# Shaping a minibinder against a plant kinase

A tryptophan sits in a loop among the helices of this binding site, on a rosid serine/threonine-protein kinase, possibly just one domain of it. The binder has 71 residues and meets the site with two helices. All structures and binding outcomes here are computed predictions, not measurements.

Target sequence: MAGTQVDTLAACGQYAAFMTSCIVLQQSAEGLADILKNQRLSFQMWTNQIQEMLNSKKRGDAAFRSKDFANALSYYKQFINGGTMISPTVFARRCLCYLMSEMPQEALGDAMQAQVIAPEWPTAFYLQAAALFSLGMDNDAQESLKDGTSLETLRHRN

Starting binder: SRRRRRLRAEIERPIARDARSTVEEIDELIEEVDDPDSGGRPPLKPEAKLKLFQRVDKLELQEDVAAYMRA

Backbone model:
Amino acid sequence: MAGTQVDTLAACGQYAAFMTSCIVLQQSAEGLADILKNQRLSFQMWTNQIQEMLNSKKRGDAAFRSKDFANALSYYKQFINGGTMISPTVFARRCLCYLMSEMPQEALGDAMQAQVIAPEWPTAFYLQAAALFSLGMDNDAQESLKDGTSLETLRHRN
Amino acid sequence: SRRRRRLRAEIERPIARDARSTVEEIDELIEEVDDPDSGGRPPLKPEAKLKLFQRVDKLELQEDVAAYMRA
Repeated sequence: MAGTQVDTLAACGQYAAFMTSCIVLQQSAEGLADILKNQRLSFQMWTNQIQEMLNSKKRGDAAFRSKDFANALSYYKQFINGGTMISPTVFARRCLCYLMSEMPQEALGDAMQAQVIAPEWPTAFYLQAAALFSLGMDNDAQESLKDGTSLETLRHRN
Repeated sequence: SRRRRRLRAEIERPIARDARSTVEEIDELIEEVDDPDSGGRPPLKPEAKLKLFQRVDKLELQEDVAAYMRA
């Protein structure tokens, strides 16, 4: 019984660390509820998928900083296509890759996704503006800058 | 080009400003979990680790954007 209680406490610590990682990459309480309802084997398979997706993001970020945007795009596509986690920063980073690859239409799509996922994040609006400027849509870009600035003002009101 | 120069000026400043706010949020989170009067600091709770990770991840992105805009 004592060894089982220690194993249970260690497993709870692992679940808490896993839930922390899941919240970073998922915004849905339903994902966490599914983990709590699943069999132990299903939980291990799910944590392996999350770890693989986090590794894809890590490799994407490393490629991005090395200015290897083709590989960065590939890694971010792997993350997004995995579908288990939803992250606004991965969409924002893929937006950057598209901007640096002179693909502003694709960049705009990803900036909009980041904005949908994190509607109170001013940087997503600024990235949308960058894509809109690259498309020659200057008025829409200025509107996006204004929206981002308004979010910052509202955030600091309190 | 002119458009690229304009994009750097129009985007870099707002993102750098938001990055400063993100740094302030990180500092506040560290202060919330760092209580020297508690008689020893336990490991960060998972919820606090998550909030800190999310803020650091956003900050790293903002810094990478600033580097792109300056180039």

Each variant mutates the parent, the best binder so far.

## 1. P46->F

Suppose P46->F is present. Is the binder predicted to be poorer?

Result: Yes, poorer. Proline and phenylalanine alike only graze target T20 from helix 2, so the contacts do not explain the loss. The parent stays.

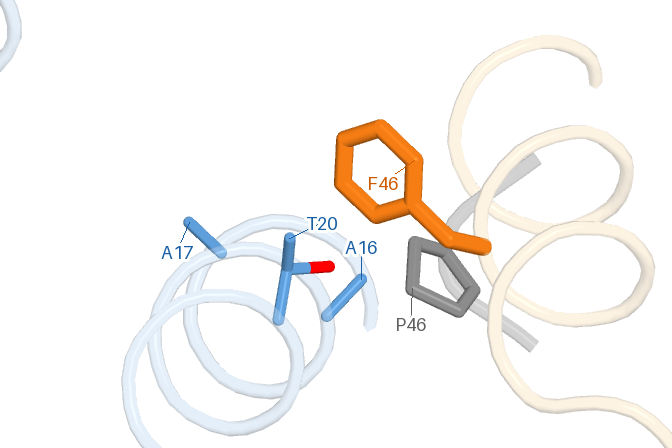
P46->F beside target A16, A17 and T20, with the old side chain gray, the new one orange and target residues blue. Throughout, dashed lines are the polar contacts of just the one model drawn; only those that persist from model to model count as bonds in the text.

## 2. S21->G

Would S21->G make predicted binding worse or better?

Result: Better, and this becomes the parent. Serine in helix 1 hydrogen-bonds to target H156, whereas glycine just brushes R155. The binder shifts, and its R3 rests against target E102 as its R4 loses a salt bridge there. Removing the side chain may let the helix settle differently.

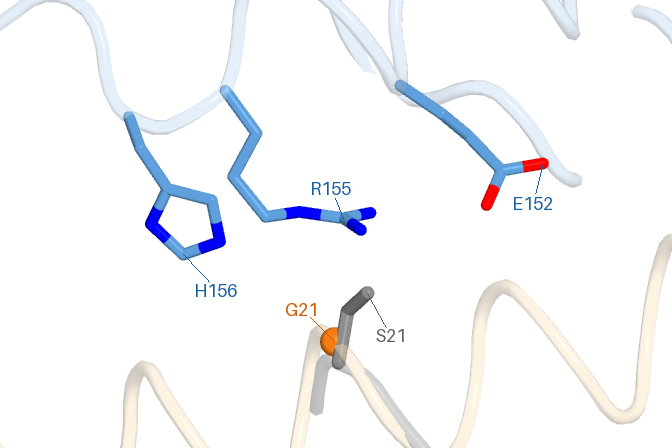
S21->G beside target E152, R155 and H156.

## 3. I15->V + P46->F + L61->V

Is modelled binding better after these mutations, or not?

Result: It is worse, so the parent stays. In a different pose, V15 loses isoleucine's packing against target T123 and Y126, F46 meets target W46 and I50, and V61 trades target A92 for W121. No single mutation can be blamed.

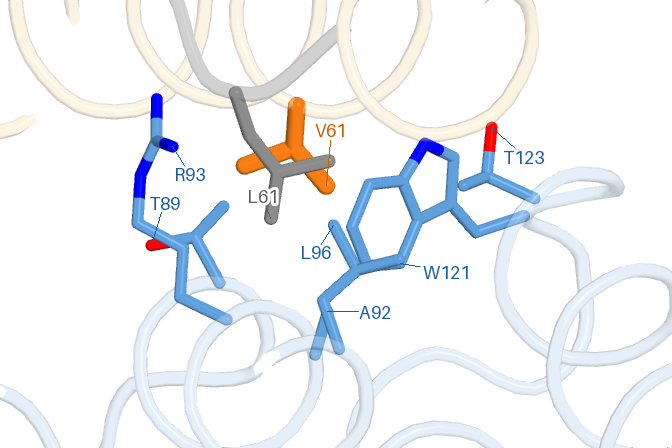
L61->V among target T89, A92, R93 and W121.

## 4. E24->D + L61->Q + Q62->G

Which word fits this variant's predicted binding: stronger or weaker?

Result: Far weaker, with no reliable placement; the parent stays. Its E24 hardly reaches the target, but L61 nestles against target T89, A92 and R93, and Q62 hydrogen-bonds to target T123. Making a packed side chain polar while deleting its neighbour's bond plausibly unseats helix 2.

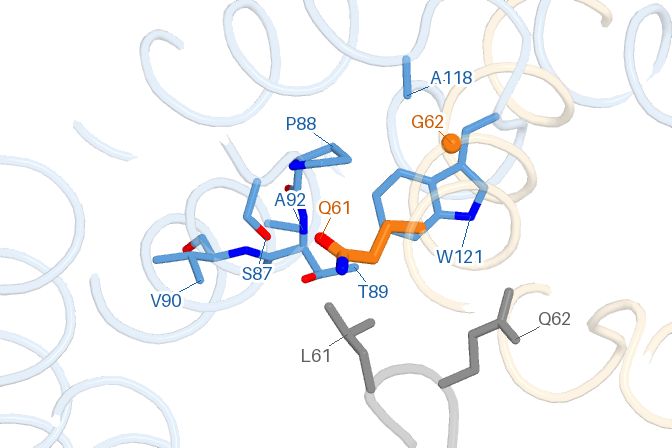
L61->Q + Q62->G, overlaid on the parent's pose, near target T89, A92 and W121.

## 5. K58->W + V65->A

After these mutations, is the binder expected to bind more or less avidly?

Result: More avidly, it seems, and both carry forward. Lysine lies against target T89 and W121; tryptophan lies against E120 and W121, perhaps benefiting from its broad ring. A65 keeps valine's contact with target L96. As the pose shifts, binder L61 and Q62 also engage target W121.

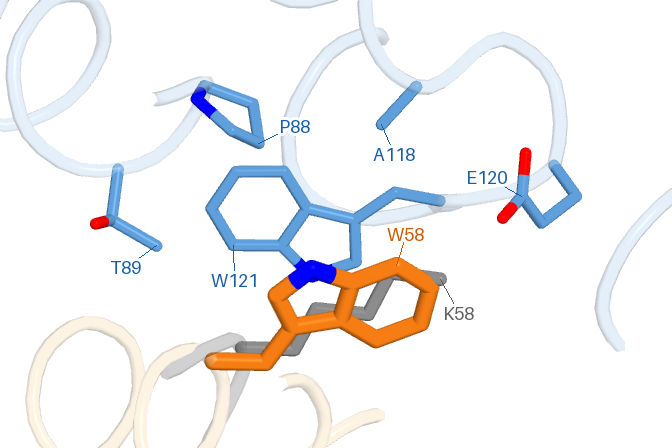
K58->W near target T89, E120 and W121, with the parent overlaid on the new pose.

## 6. L7->Q + F53->A + L61->V

Is this variant predicted to bind less well than the parent?

Result: No, it binds better in the model, and all three carry forward. Position 7 moves from target A130 to F133. A53 keeps target A16 but leaves Y15, while V61 keeps target T89, R93 and W121 but leaves A92. Binder R3 and R4 gain salt bridges to target D138 and E102. Smaller side chains on helix 2 may permit this shifted fit.

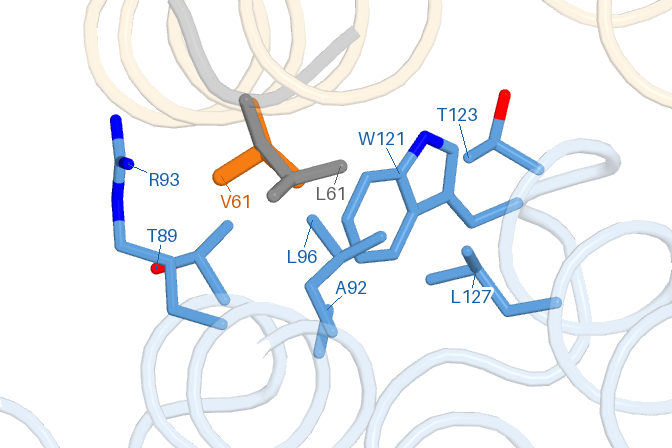
L61->V among target T89, A92, R93 and W121.

## 7. R17->Y

Suppose R17->Y is present. Is the binder predicted to be poorer?

Result: Yes, far poorer, with no dependable pose; the parent stays. Arginine in helix 1 hydrogen-bonds to target Y126 and T149 and forms a salt bridge with E152. Rigid, uncharged tyrosine probably cannot reproduce that network.

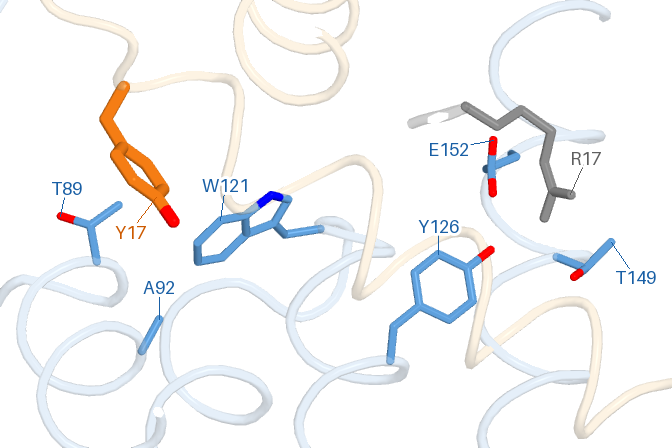
R17->Y, overlaid on the parent's pose, near target Y126, T149 and E152.

## 8. A53->L + V56->Q + A65->H

Would these mutations make computed binding worse or better?

Result: Much worse, and the placement is uncertain; none is kept. The parent's A53 and A65 sit against target A16 and L96, while its V56 makes no lasting contact. Crowding by histidine is a plausible cause, since position 53 has already accommodated phenylalanine.

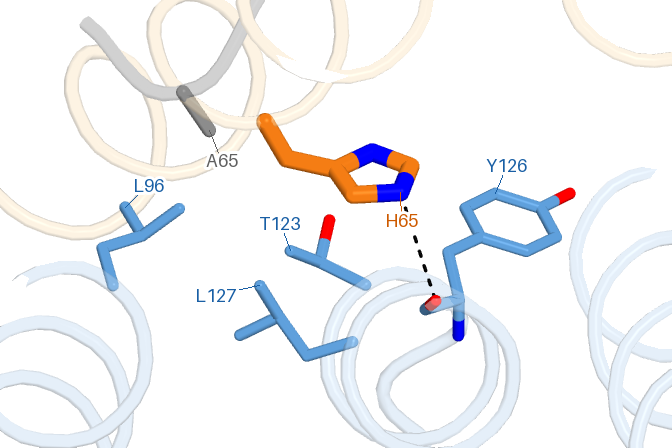
A65->H near target L96, T123, Y126 and L127.

## 9. E10->R + P14->L

Is predicted binding better after this pair, or not?

Result: About unchanged, so the parent stays. Arginine, like glutamate, hydrogen-bonds to target Q142 and touches L145, suggesting that charge matters little here. L14 keeps target Y126 and adds L145.

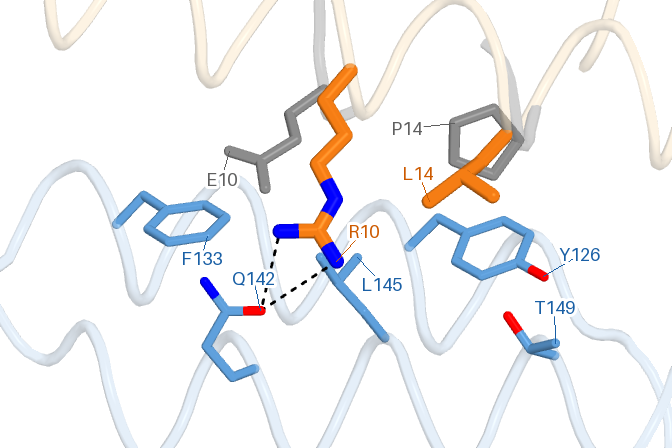
E10->R + P14->L near target Y126, Q142 and L145.

## 10. P14->L

Is modelled binding stronger or weaker with P14->L alone?

Result: Neither; about equal, and proline stays. Leucine again reaches target L145, but binder E10 and R17 lose hydrogen bonds to target Q142 and Y126, possibly offsetting the extra packing.

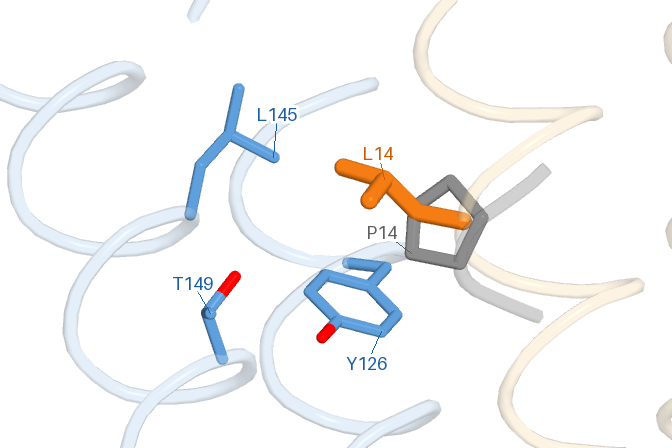
P14->L beside target Y126, L145 and T149.

## 11. P46->F + W58->M + D64->F

After these mutations, is predicted binding more or less avid?

Result: Apparently neither, and none is kept. F46 finds target M19 and I23, and M58 keeps target W121 while exchanging E120 for T89. Binder F64 rests against target F64 and R65, giving up aspartate's salt bridges to R65 and R93. New nonpolar contact may compensate for the lost charge pairs.

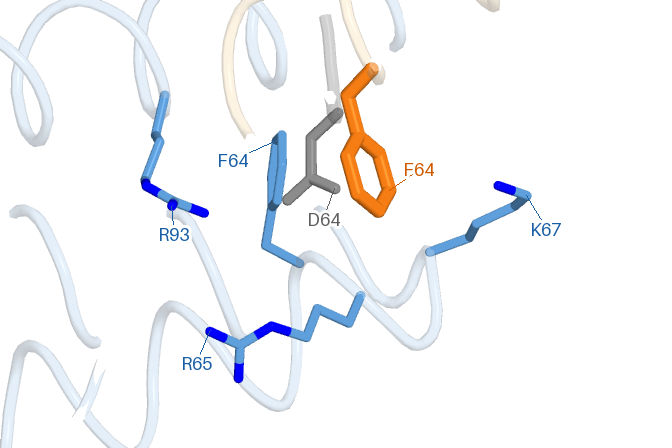
D64->F among target F64, R65, K67 and R93.

## 12. I15->V + Q62->I

Is this variant expected to bind less well than the parent?

Result: Yes, far less well, with no trustworthy pose; the parent stays. Its I15 and Q62 meet target T123 from separate helices. Valine has less reach, and isoleucine's side chain cannot hydrogen-bond, so both contacts may fail together.

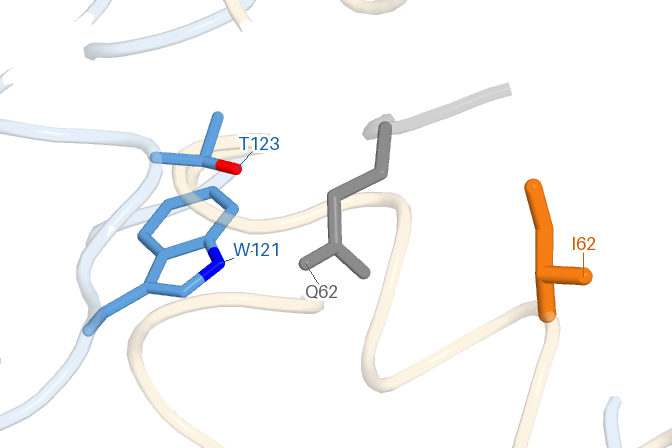
Q62->I, overlaid on the parent's pose, near target W121 and T123.

## 13. P14->L + E25->D + W58->M

Suppose all three are present. Is the modelled binder poorer?

Result: No, about as good, so the parent stays. L14 adds target L145, D25 loses the salt bridge to target R155, and M58 retains only target W121. Methionine may be an adequate partner for that ring.

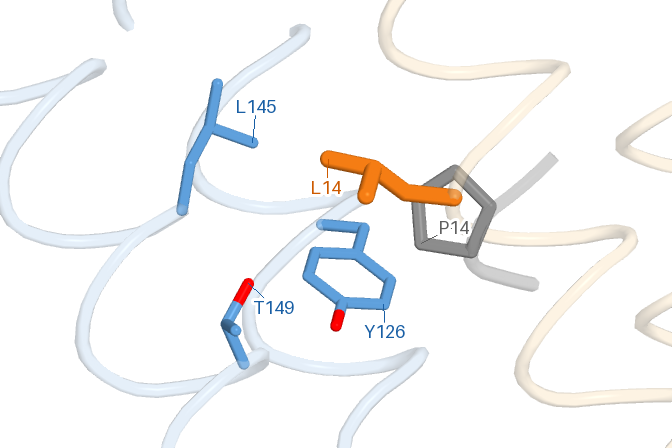
P14->L beside target Y126, L145 and T149.

## 14. E25->D

Would E25->D alone make predicted binding worse or better?

Result: Neither, and glutamate stays. Here the shorter acid still forms a salt bridge from helix 1 to target R155, although it loses the packing, so side-chain length seems unimportant.

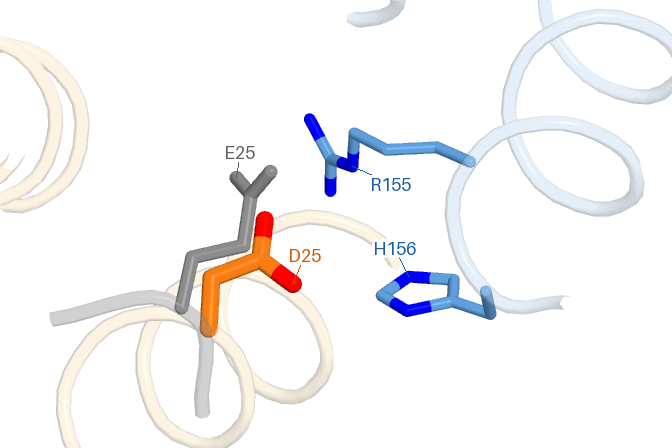
E25->D beside target R155 and H156.

## 15. Q7->R + P14->L + M69->L

Is computed binding better after these mutations, or not?

Result: Essentially unchanged, and none carries forward. R7 keeps target F133 and pairs with D138, L14 adds target L145, and position 69 stays peripheral. Binder E10 loses its bond to target Q142, so gains and losses may cancel.

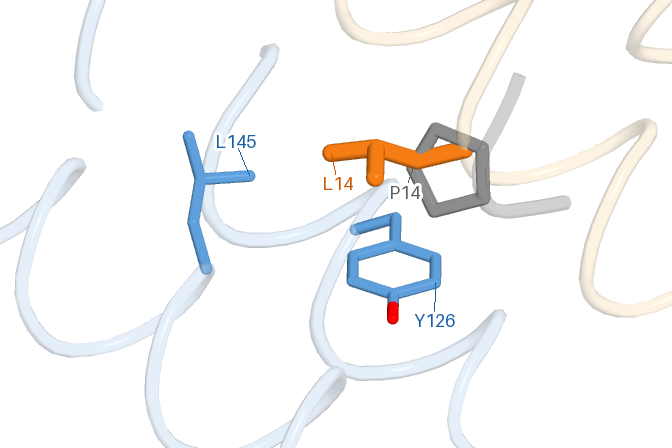
P14->L beside target Y126 and L145.

## 16. P46->F

On this parent, does P46->F make predicted binding stronger or weaker?

Result: Neither, so proline stays. Neither side chain holds a steady contact with the target. The contacts leave open why the same mutation harms the starting design.

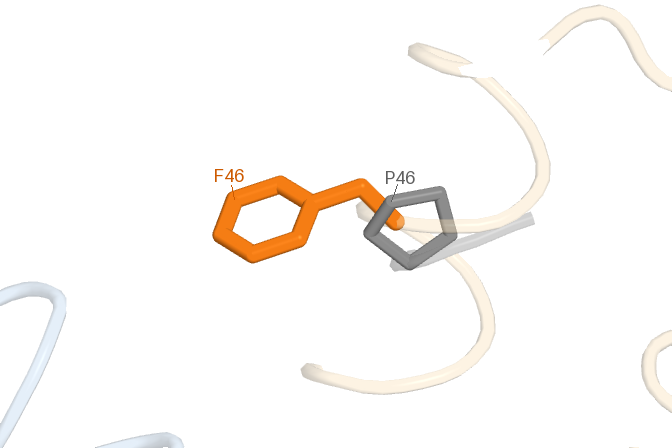
P46->F, with no target residue close enough to draw.

## 17. A53->G

After A53->G, is the binder expected to bind more or less avidly?

Result: Apparently neither, and alanine stays. Removing its methyl group ends the contact with target A16, which suggests that this small patch contributes little.

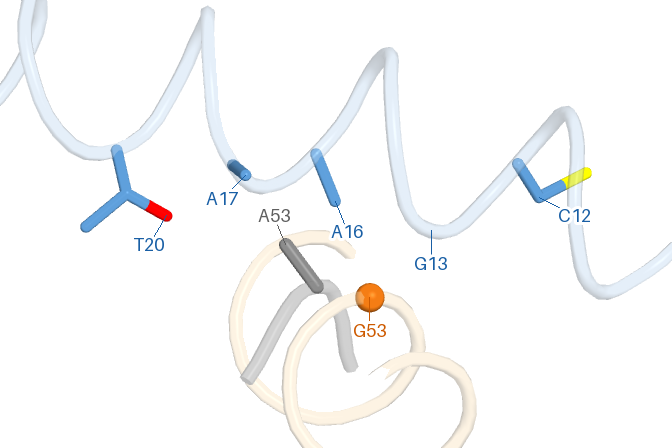
A53->G near target C12, A16 and T20.

## 18. Q7->A + I15->V

Is this variant predicted to bind less well than the parent?

Result: Yes, far less well; neither mutation is kept. A7 loses target F133, and V15 loses target T123 and Y126. The pose shifts, and binder R3, E10 and R17 each lose a polar contact. Shortening both side chains probably loosens helix 1.

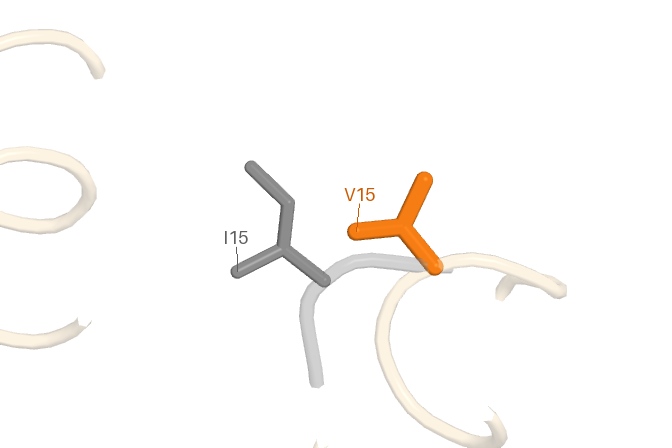
I15->V, with the parent overlaid on the new pose and no target residue close enough to draw.

## What this target wants

The best design is variant 6, predicted to bind far better than the start. It carries L7->Q + S21->G + F53->A + K58->W + L61->V + V65->A.

Final binder: SRRRRRQRAEIERPIARDARGTVEEIDELIEEVDDPDSGGRPPLKPEAKLKLAQRVDWLEVQEDAAAYMRA

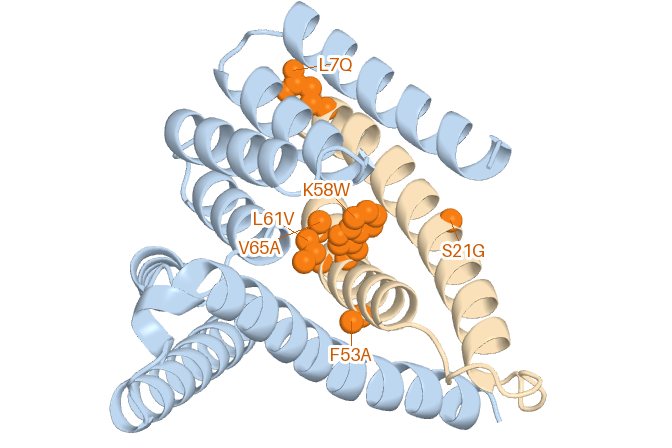
The final complex, with the target pale blue, the binder pale orange and side chains that differ from the start as orange spheres.

On binder helix 1, the predictions favor arginine at 17 for target Y126, T149 and E152, and glycine at 21. They also point to isoleucine at 15 and a side chain at 7 long enough to reach target F133. Binder I11 supplies nonpolar packing and D18 bonds to target T123 and R155, though neither is tested.

On helix 2, they favor tryptophan or perhaps methionine at 58 against target W121, a nonpolar residue at 61, a hydrogen-bonding glutamine at 62, and small residues at 53 and 65. These preferences rest mostly on combined mutations.

The predictions argue against tyrosine at 17 and against combinations that shorten 15, remove the amide at 62 or put histidine at 65. Extra contacts at 14 or 46 bring no predicted gain.